The target is an AMP-binding enzyme from Actinomycetes, possibly just one domain of it.

Target sequence: MRLVDRIKDLIKSGGEWISSVQLEAAILTHPDVEQVVVVARDDPRWVERPVAFVVLREHAAVTAEQLREHAAQQVASWWLPDEFVLVDAIPTTGTGKASKEALRRSLRSA

Starting minibinder: DPPGYGFEIIDDRTGRTHVFGTDSARMRHYFRRFKRYYRLSRRSPRARRRAYRALDQMIRVKADDRRAFLAQ

Structure prediction before any mutation:
């Protein structure tokens, strides 16, 4: 057995913990994916559910459904994001890092 | 907002990776026990068995928490 380092950015969904970092890593293994960020969306039943924001590489033809199928081969079905949102760019903070807060905010206005 | 911190434990018996949050006193109790025996587990077969037992208790706490959530 091995204890791994402390994990940040966990999503609590229906009494279970989902690692957004592990979801991002799983989705990023797809060759057409340039960037991915997973955030929590408020859910009336499960408290939180994961949503993936994906930037595709130039000329990629992969669909959100195909990305879901790819992720399903690598993570438990419970961890699968409810939605894969294809975007042109992921918003950044003042330091140039991806802004999960901006993405969470965009989900609340939808 | 509750902190989104937790721990990942790779269970060599099953090949599974478990993710545990630290948001309940019951989980924190068994995680402290797990850490105590885990530190000794490389040198002591008894400590390794106890570390695995503590891991099983943590898995059960997580399953119990999910069942309680679903019963609401």

All structures and binding outcomes described here were predicted by computer, not measured.

## Candidate 1: Asp23Thr and Ala51Gly

This pair ranked worse than the starting design, which remained the reference. Binder Asp23 had formed a salt bridge with target Lys12 and rested against target Trp17, while binder Ala51, in the second helix, touched target Met1. The variant could not be placed reliably on the target, so its contacts are unknown. Threonine lacks the charge for a salt bridge, and glycine both removes a methyl group and tends to loosen a helix, so either edit could have been responsible.

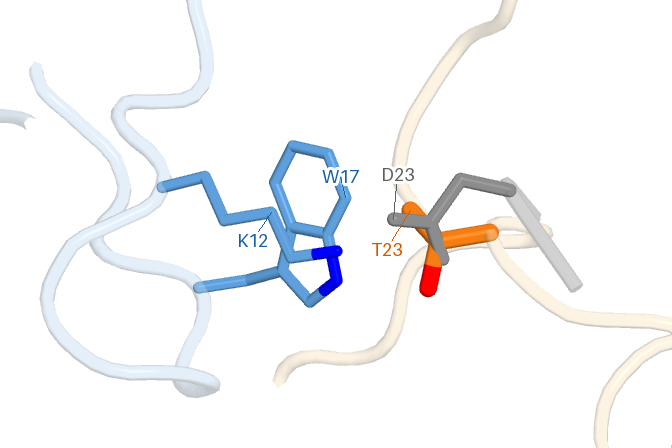
Asp23Thr near target Lys12 and Trp17, with the variant laid onto the earlier design's pose and the old side chain in gray, the new one in orange and target residues in blue. Dashes in these pictures mark polar contacts in a single prediction; the text follows the consensus of the predictions, so the two can differ.

## Candidate 2: Glu8Gln and Val19Ile

Together these edits were predicted to be beneficial, and the candidate became the reference. Like the glutamate before it, Gln8 in the binder's first strand paired its backbone with target Val4, lay against target Val4 and Ile7, and hydrogen-bonded to target Gln22. Ile19, in the second strand, kept valine's partners, target Leu10 and Trp79.

Unchanged contacts do not explain the gain. A neutral amide may sit more comfortably than a charge beside nonpolar residues, or isoleucine's extra carbon may fill its space better.

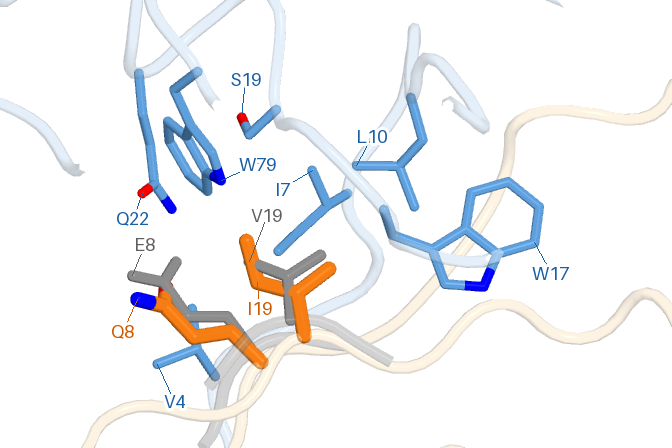
Glu8Gln and Val19Ile among target Val4, Ile7, Leu10, Trp17, Ser19, Gln22 and Trp79.

## Candidate 3: Tyr5Val and Ile10Val

The candidate scored above the reference and replaced it. The binder's loop residue Tyr5 had leaned on target Arg6 and Lys8, whereas Val5 only grazed target Arg6, Ile7 and Leu10. In the first strand, Val10 preserved isoleucine's backbone hydrogen bonding and side-chain contact with target Arg2.

Elsewhere, binder Pro3 reached target Arg104 and binder Phe31 reached target Asp5, while binder Gln8 lost its packing with target Val4. The smaller side chains may have let the binder settle differently, though neither edit can be credited alone.

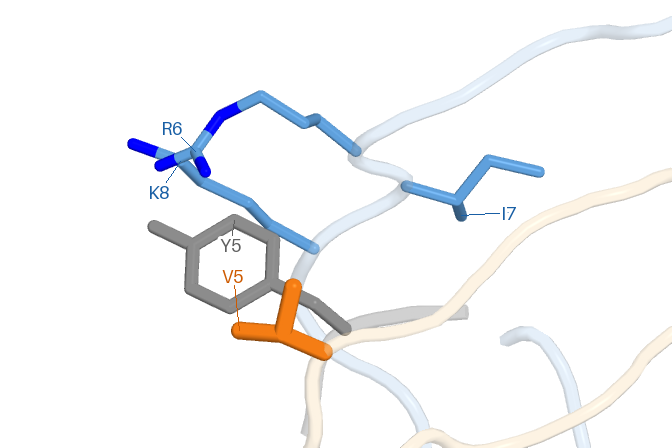
Tyr5Val beside target Arg6, Ile7 and Lys8.

## Candidate 4: Asp12Leu and Phe69Asn

These edits produced a poorer predicted binder and were dropped. Binder Asp12, in a loop, had hydrogen-bonded to the backbone of target Met1; leucine could offer only nonpolar contact with that residue. Late in the binder's second helix, Phe69 had covered target Gly14 and Trp46, but asparagine reached only the glycine.

New salt bridges, from binder Lys62 to target Glu16 and binder Asp65 to target Lys12, did not rescue the candidate. The lost hydrogen bond and the lost aromatic contact are both plausible costs.

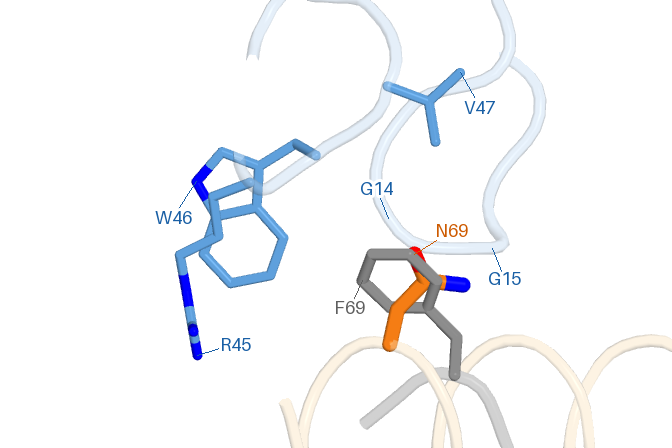
Phe69Asn facing target Gly14, Gly15, Arg45, Trp46 and Val47.

## Candidate 5: Asp12Glu and Lys35Glu

The pair was predicted to be deleterious, so the reference stood. Binder Glu12 retained the hydrogen bond to the backbone of target Met1 and added packing against it. In the binder's first helix, Lys35 had brushed target Leu3 and Asp5, but Glu35 found no lasting partner.

A negative charge near target Asp5 may have been unwelcome, although the longer side chain at position 12 could also have mattered. Binder Gly6 also lost its backbone pairing with target Arg6, and binder Phe31 its contact with target Asp5.

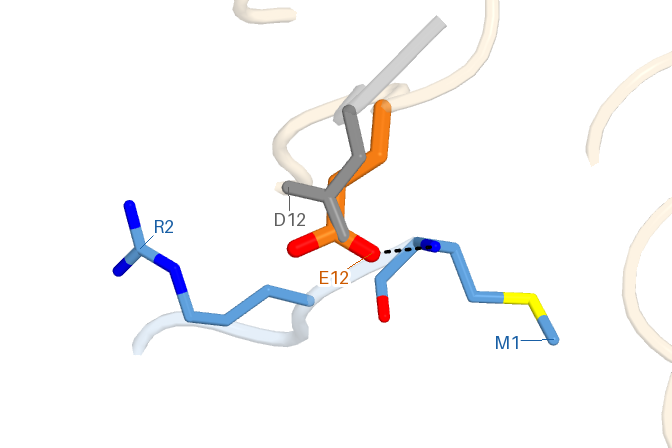
Asp12Glu next to target Met1 and Arg2.

## Candidate 6: Val10Tyr and Gly21Val

This candidate ranked worse and was set aside. Binder Tyr10 maintained the backbone pairing with target Arg2 but gave up valine's side-chain contact with it. In the second strand, Val21 pressed against target Trp17, which glycine had hardly reached.

Meanwhile binder Gly4 lost its backbone hydrogen bonds to target Asp9 and Leu10, and binder Pro3 left target Arg104. The added bulk may have shifted the binder enough to loosen its N-terminal loop.

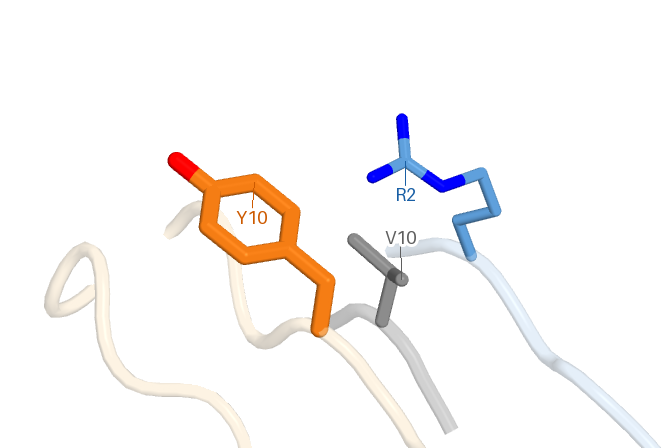
Val10Tyr alongside target Arg2.

## Candidate 7: Phe20Tyr

With this single edit the design was predicted to bind better, and it became the reference. Either ring at this position in the binder's second strand made only glancing contact with target Leu10 and Trp17, so direct contacts do not account for the result.

The differences lay elsewhere: salt bridges formed from binder Lys62 to target Glu16 and binder Asp65 to target Lys12, while binder Gln8 lost touch with target Ile7. The added hydroxyl may have acted indirectly, through the binder's own fold or positioning.

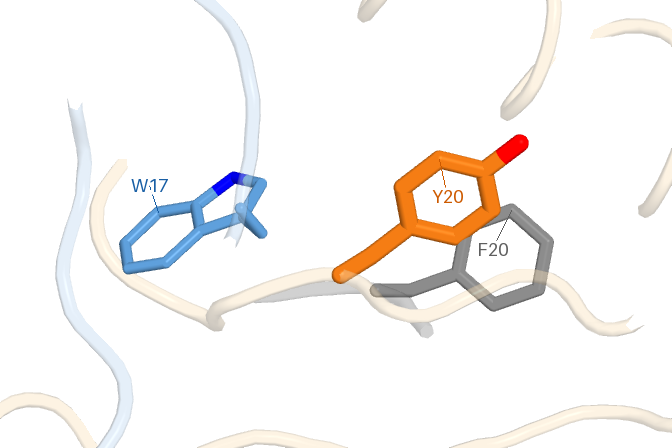
Phe20Tyr near target Trp17.

## Candidate 8: Phe34Ile and Phe69Tyr

The combination scored below the reference and was not kept. Phe34, in the binder's first helix, had lain against target Met1 and Leu3, and the shorter isoleucine only skimmed them. Binder Tyr69 held the phenylalanine's contacts with target Gly14, Trp46 and Val47 and added target Gly15.

Binder Tyr38 also lost its hydrogen bond to the backbone of target Leu3, and the bridge from binder Asp65 to target Lys12 disappeared. Weaker packing around the target's N-terminus seems the likelier cause, since position 69 kept its partners.

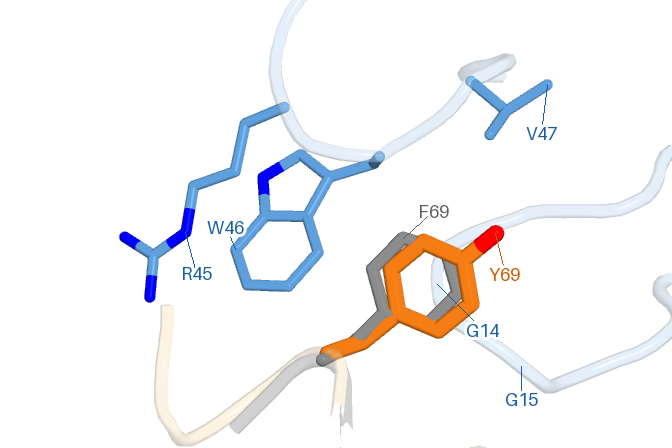
Phe69Tyr with target Gly14, Gly15, Arg45, Trp46 and Val47.

## Candidate 9: Phe69Tyr and Leu70Met

These edits were predicted to be neutral, leaving the reference in place. Binder Tyr69 again extended the ring's contacts to target Gly15, and its neighbor Met70 lay against target Trp46 just as leucine had.

Binder Tyr20 and Lys62 gained contact with target Trp17 while binder Asp23 lost it, and the backbone of binder Gln72 hydrogen-bonded to target Arg45. Both replacements appeared to be tolerated, with gains and losses perhaps cancelling.

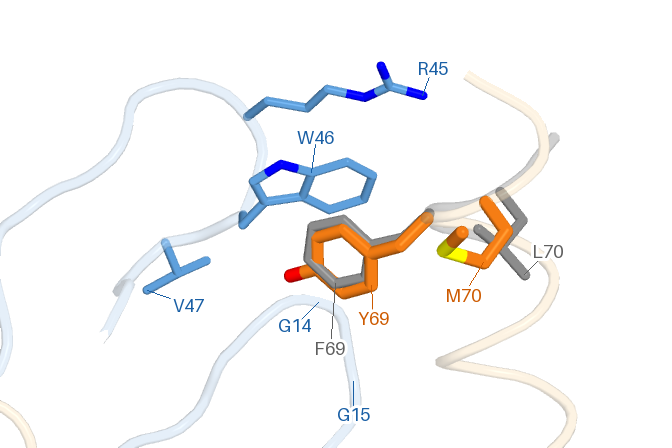
Phe69Tyr and Leu70Met by target Gly14, Gly15, Arg45, Trp46 and Val47.

## Candidate 10: Gly6Ile and Tyr38Phe

The candidate ranked far worse and was discarded. Gly6, in the binder's first strand, had made backbone hydrogen bonds with target Arg6 and Ile7. Tyr38, in the first helix, had spanned target Met1, Arg2 and Leu3 and hydrogen-bonded to the Leu3 backbone.

No dependable bound arrangement emerged for the variant. A branched side chain in place of glycine could obstruct the close strand pairing, and phenylalanine has no hydroxyl for hydrogen bonding, so both edits are suspects.

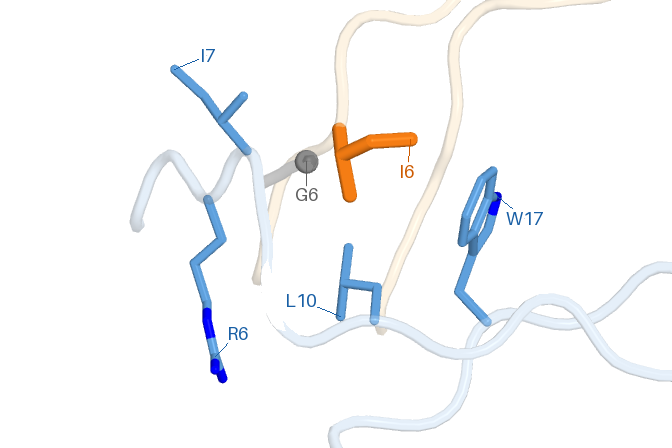
Gly6Ile amid target Arg6, Ile7, Leu10 and Trp17.

## Candidate 11: Val10Leu and Asp23Glu

This was a much poorer predicted binder, and the reference was retained. Binder Leu10 kept the backbone pairing with target Arg2 but, like tyrosine earlier, lost the side-chain contact. Binder Glu23 preserved both the salt bridge to target Lys12 and the contact with target Trp17, and now also lay along the lysine, although binder Asp65 lost its own bridge to that residue.

Leucine lacks the beta branching that makes valine and isoleucine good strand residues, which may have mattered. Still, these modest contact changes do not fully explain so large a drop.

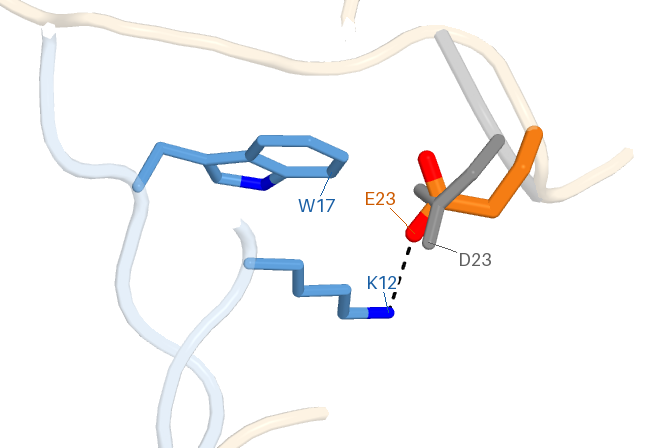
Asp23Glu beside target Lys12 and Trp17.

## Candidate 12: Pro3Gln and Arg48Tyr

The result ranked about level with the reference, and neither edit was carried forward. In the binder's N-terminal loop, Pro3 had rested on target Asp9 and Arg104, whereas glutamine made only faint contact with target Asp9 and Leu10. In the second helix, Tyr48 settled against target Met1, which arginine had merely brushed. The loss and gain may have offset each other, or both positions may matter little.

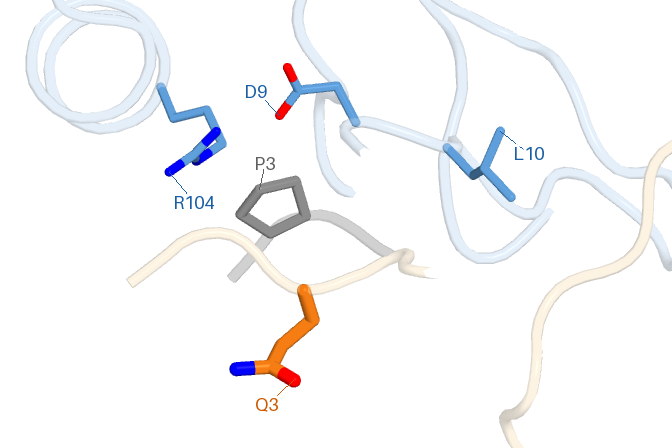
Pro3Gln near target Asp9, Leu10 and Arg104.

## Candidate 13: Val10Thr and Phe31Leu

The pair was predicted to be strongly deleterious and was dropped. Binder Thr10 stayed paired with the backbone of target Arg2 but lost the side-chain contact. Threonine is shaped like valine but is polar, which suggests that branching alone does not secure this contact.

In the binder's first helix, Phe31 had covered target Leu3 and Asp5, while leucine made no consistent contact. Binder Lys35 also came away from target Leu3. Thinner nonpolar cover along this part of the target probably contributed, though the edits cannot be separated.

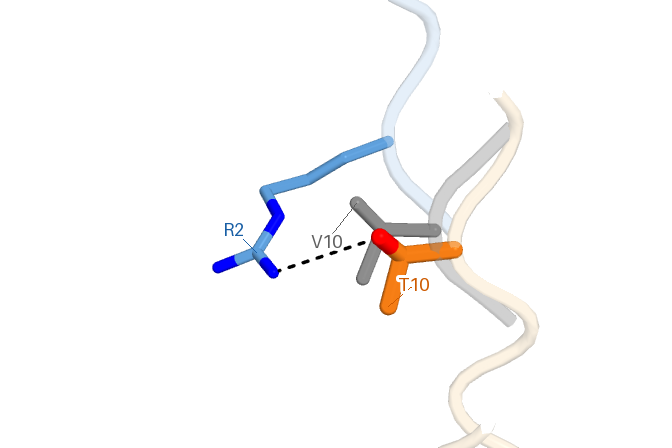
Val10Thr opposite target Arg2.

## Candidate 14: Ala54Val and Phe69Tyr

This candidate was predicted to bind better and took over as the reference. Neither alanine nor valine at position 54, in the binder's second helix, made steady contact with the target. Binder Tyr69 once more added target Gly15 to the ring's partners. Binder Ile19 gained target Trp17, and the backbone of binder Leu70 hydrogen-bonded to target Arg45.

The gain came despite the loss of salt bridges from binder Lys62 and Arg66 to target Glu16 and from binder Asp65 to target Lys12. Because Tyr69 had also appeared in worse and neutral candidates, it cannot simply take the credit. Val54 may have helped by adjusting packing within the binder.

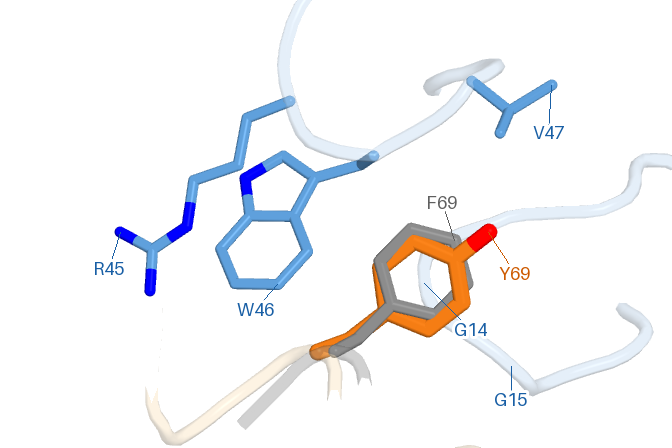
Phe69Tyr against target Gly14, Gly15, Arg45, Trp46 and Val47.

## Candidate 15: Gly6Lys and Gln8Ser

These edits scored far below the reference and were not adopted. Both fell in the binder's first strand, where Gly6 had paired with target Arg6 and Ile7. Binder Gln8 had paired with target Val4, touched target Ile7 and hydrogen-bonded to target Gln22.

As with Gly6Ile, the variant's position on the target was uncertain. There may be little room for a side chain at position 6, but serine may also be too short to replace glutamine's contacts.

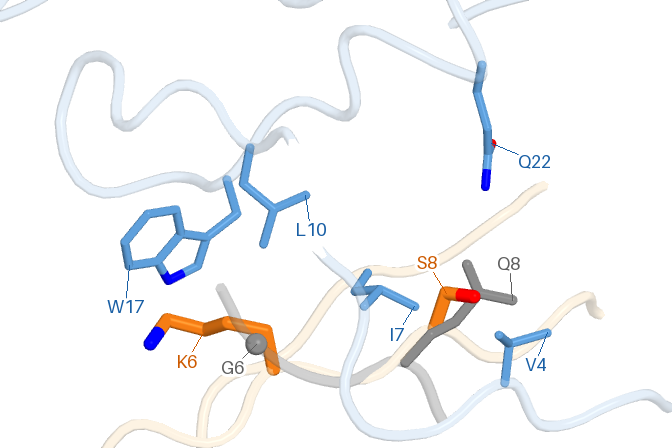
Gly6Lys and Gln8Ser among target Val4, Ile7, Leu10, Trp17 and Gln22.

## Candidate 16: Ile19Leu and Ala51Lys

The candidate was predicted to bind worse, so the reference was unchanged. Binder Ile19 had nestled among target Leu10, Trp17 and Trp79; leucine kept the tryptophans but traded Leu10 for the polar Ser19. Binder Lys51 touched target Met1, as alanine had.

Binder Tyr38 lost its contact with target Arg2 and its hydrogen bond to the backbone of target Leu3. Leucine's different branching may have fitted less well, or the long lysine may have disturbed the packing around target Met1.

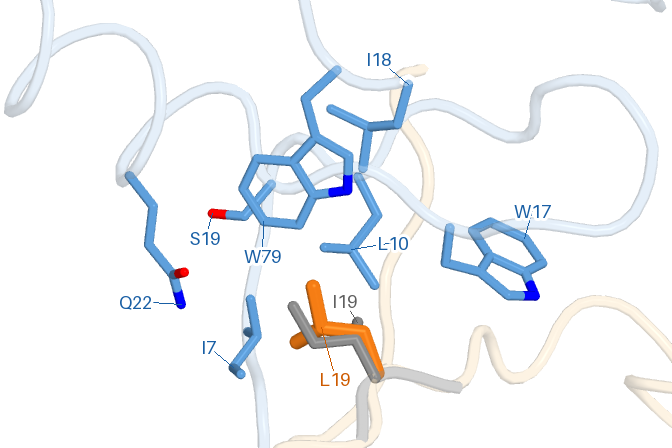
Ile19Leu surrounded by target Ile7, Leu10, Trp17, Ile18, Ser19, Gln22 and Trp79.

## The resulting design and what the predictions favor

Candidate 14 was the best overall. It ranked far better than the start, had a confidently predicted interface, and carried Tyr5Val, Glu8Gln, Ile10Val, Val19Ile, Phe20Tyr, Ala54Val and Phe69Tyr.

Final sequence: DPPGVGFQIVDDRTGRTHIYGTDSARMRHYFRRFKRYYRLSRRSPRARRRAYRVLDQMIRVKADDRRAYLAQ

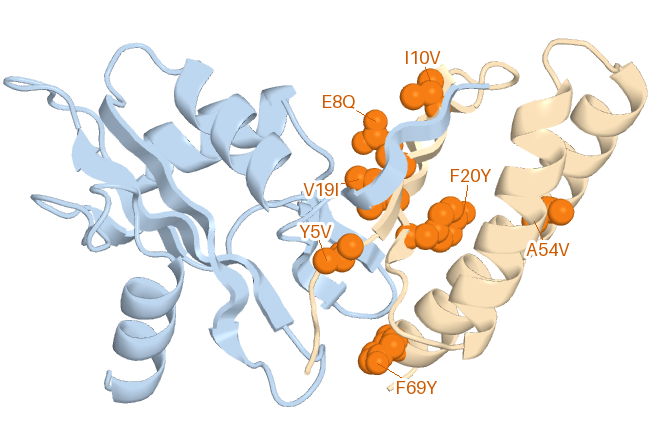
The whole final complex, with the target in pale blue, the binder in pale orange and the side chains that differ from the start as orange spheres.

The predictions favor a binder that pairs its backbone with the target's N-terminal stretch, through binder Gly4, Gly6, Gln8 and Val10. Position 6 appears to need glycine, and glutamine suits position 8, where it reaches target Gln22. Position 10 favors a nonpolar, beta-branched side chain, as only valine and isoleucine packed against target Arg2.

They also favor aromatic cover over target Met1 and Leu3, supplied by binder Phe31, Phe34 and Tyr38, with the tyrosine adding a hydrogen bond and a small Ala51 nearby. Binder Ile19 suits the nonpolar patch of target Leu10, Trp17 and Trp79, helped perhaps indirectly by binder Tyr20. An aromatic ring at binder position 69 suits the surface formed by target Gly14, Gly15, Trp46 and Val47. Among charged binder residues, the predictions support keeping Asp12 by target Met1, Asp23 by target Lys12 and Lys35 by target Asp5.

Most edits came in pairs, so the warnings are inferences. The predictions argue against a side chain at binder position 6, against replacing the rings at 31, 34 or 69 with smaller groups, and against an acid at 35. Extra salt bridges from the second helix were a poor guide to ranking, and are probably not worth any loss of strand pairing or nonpolar fit.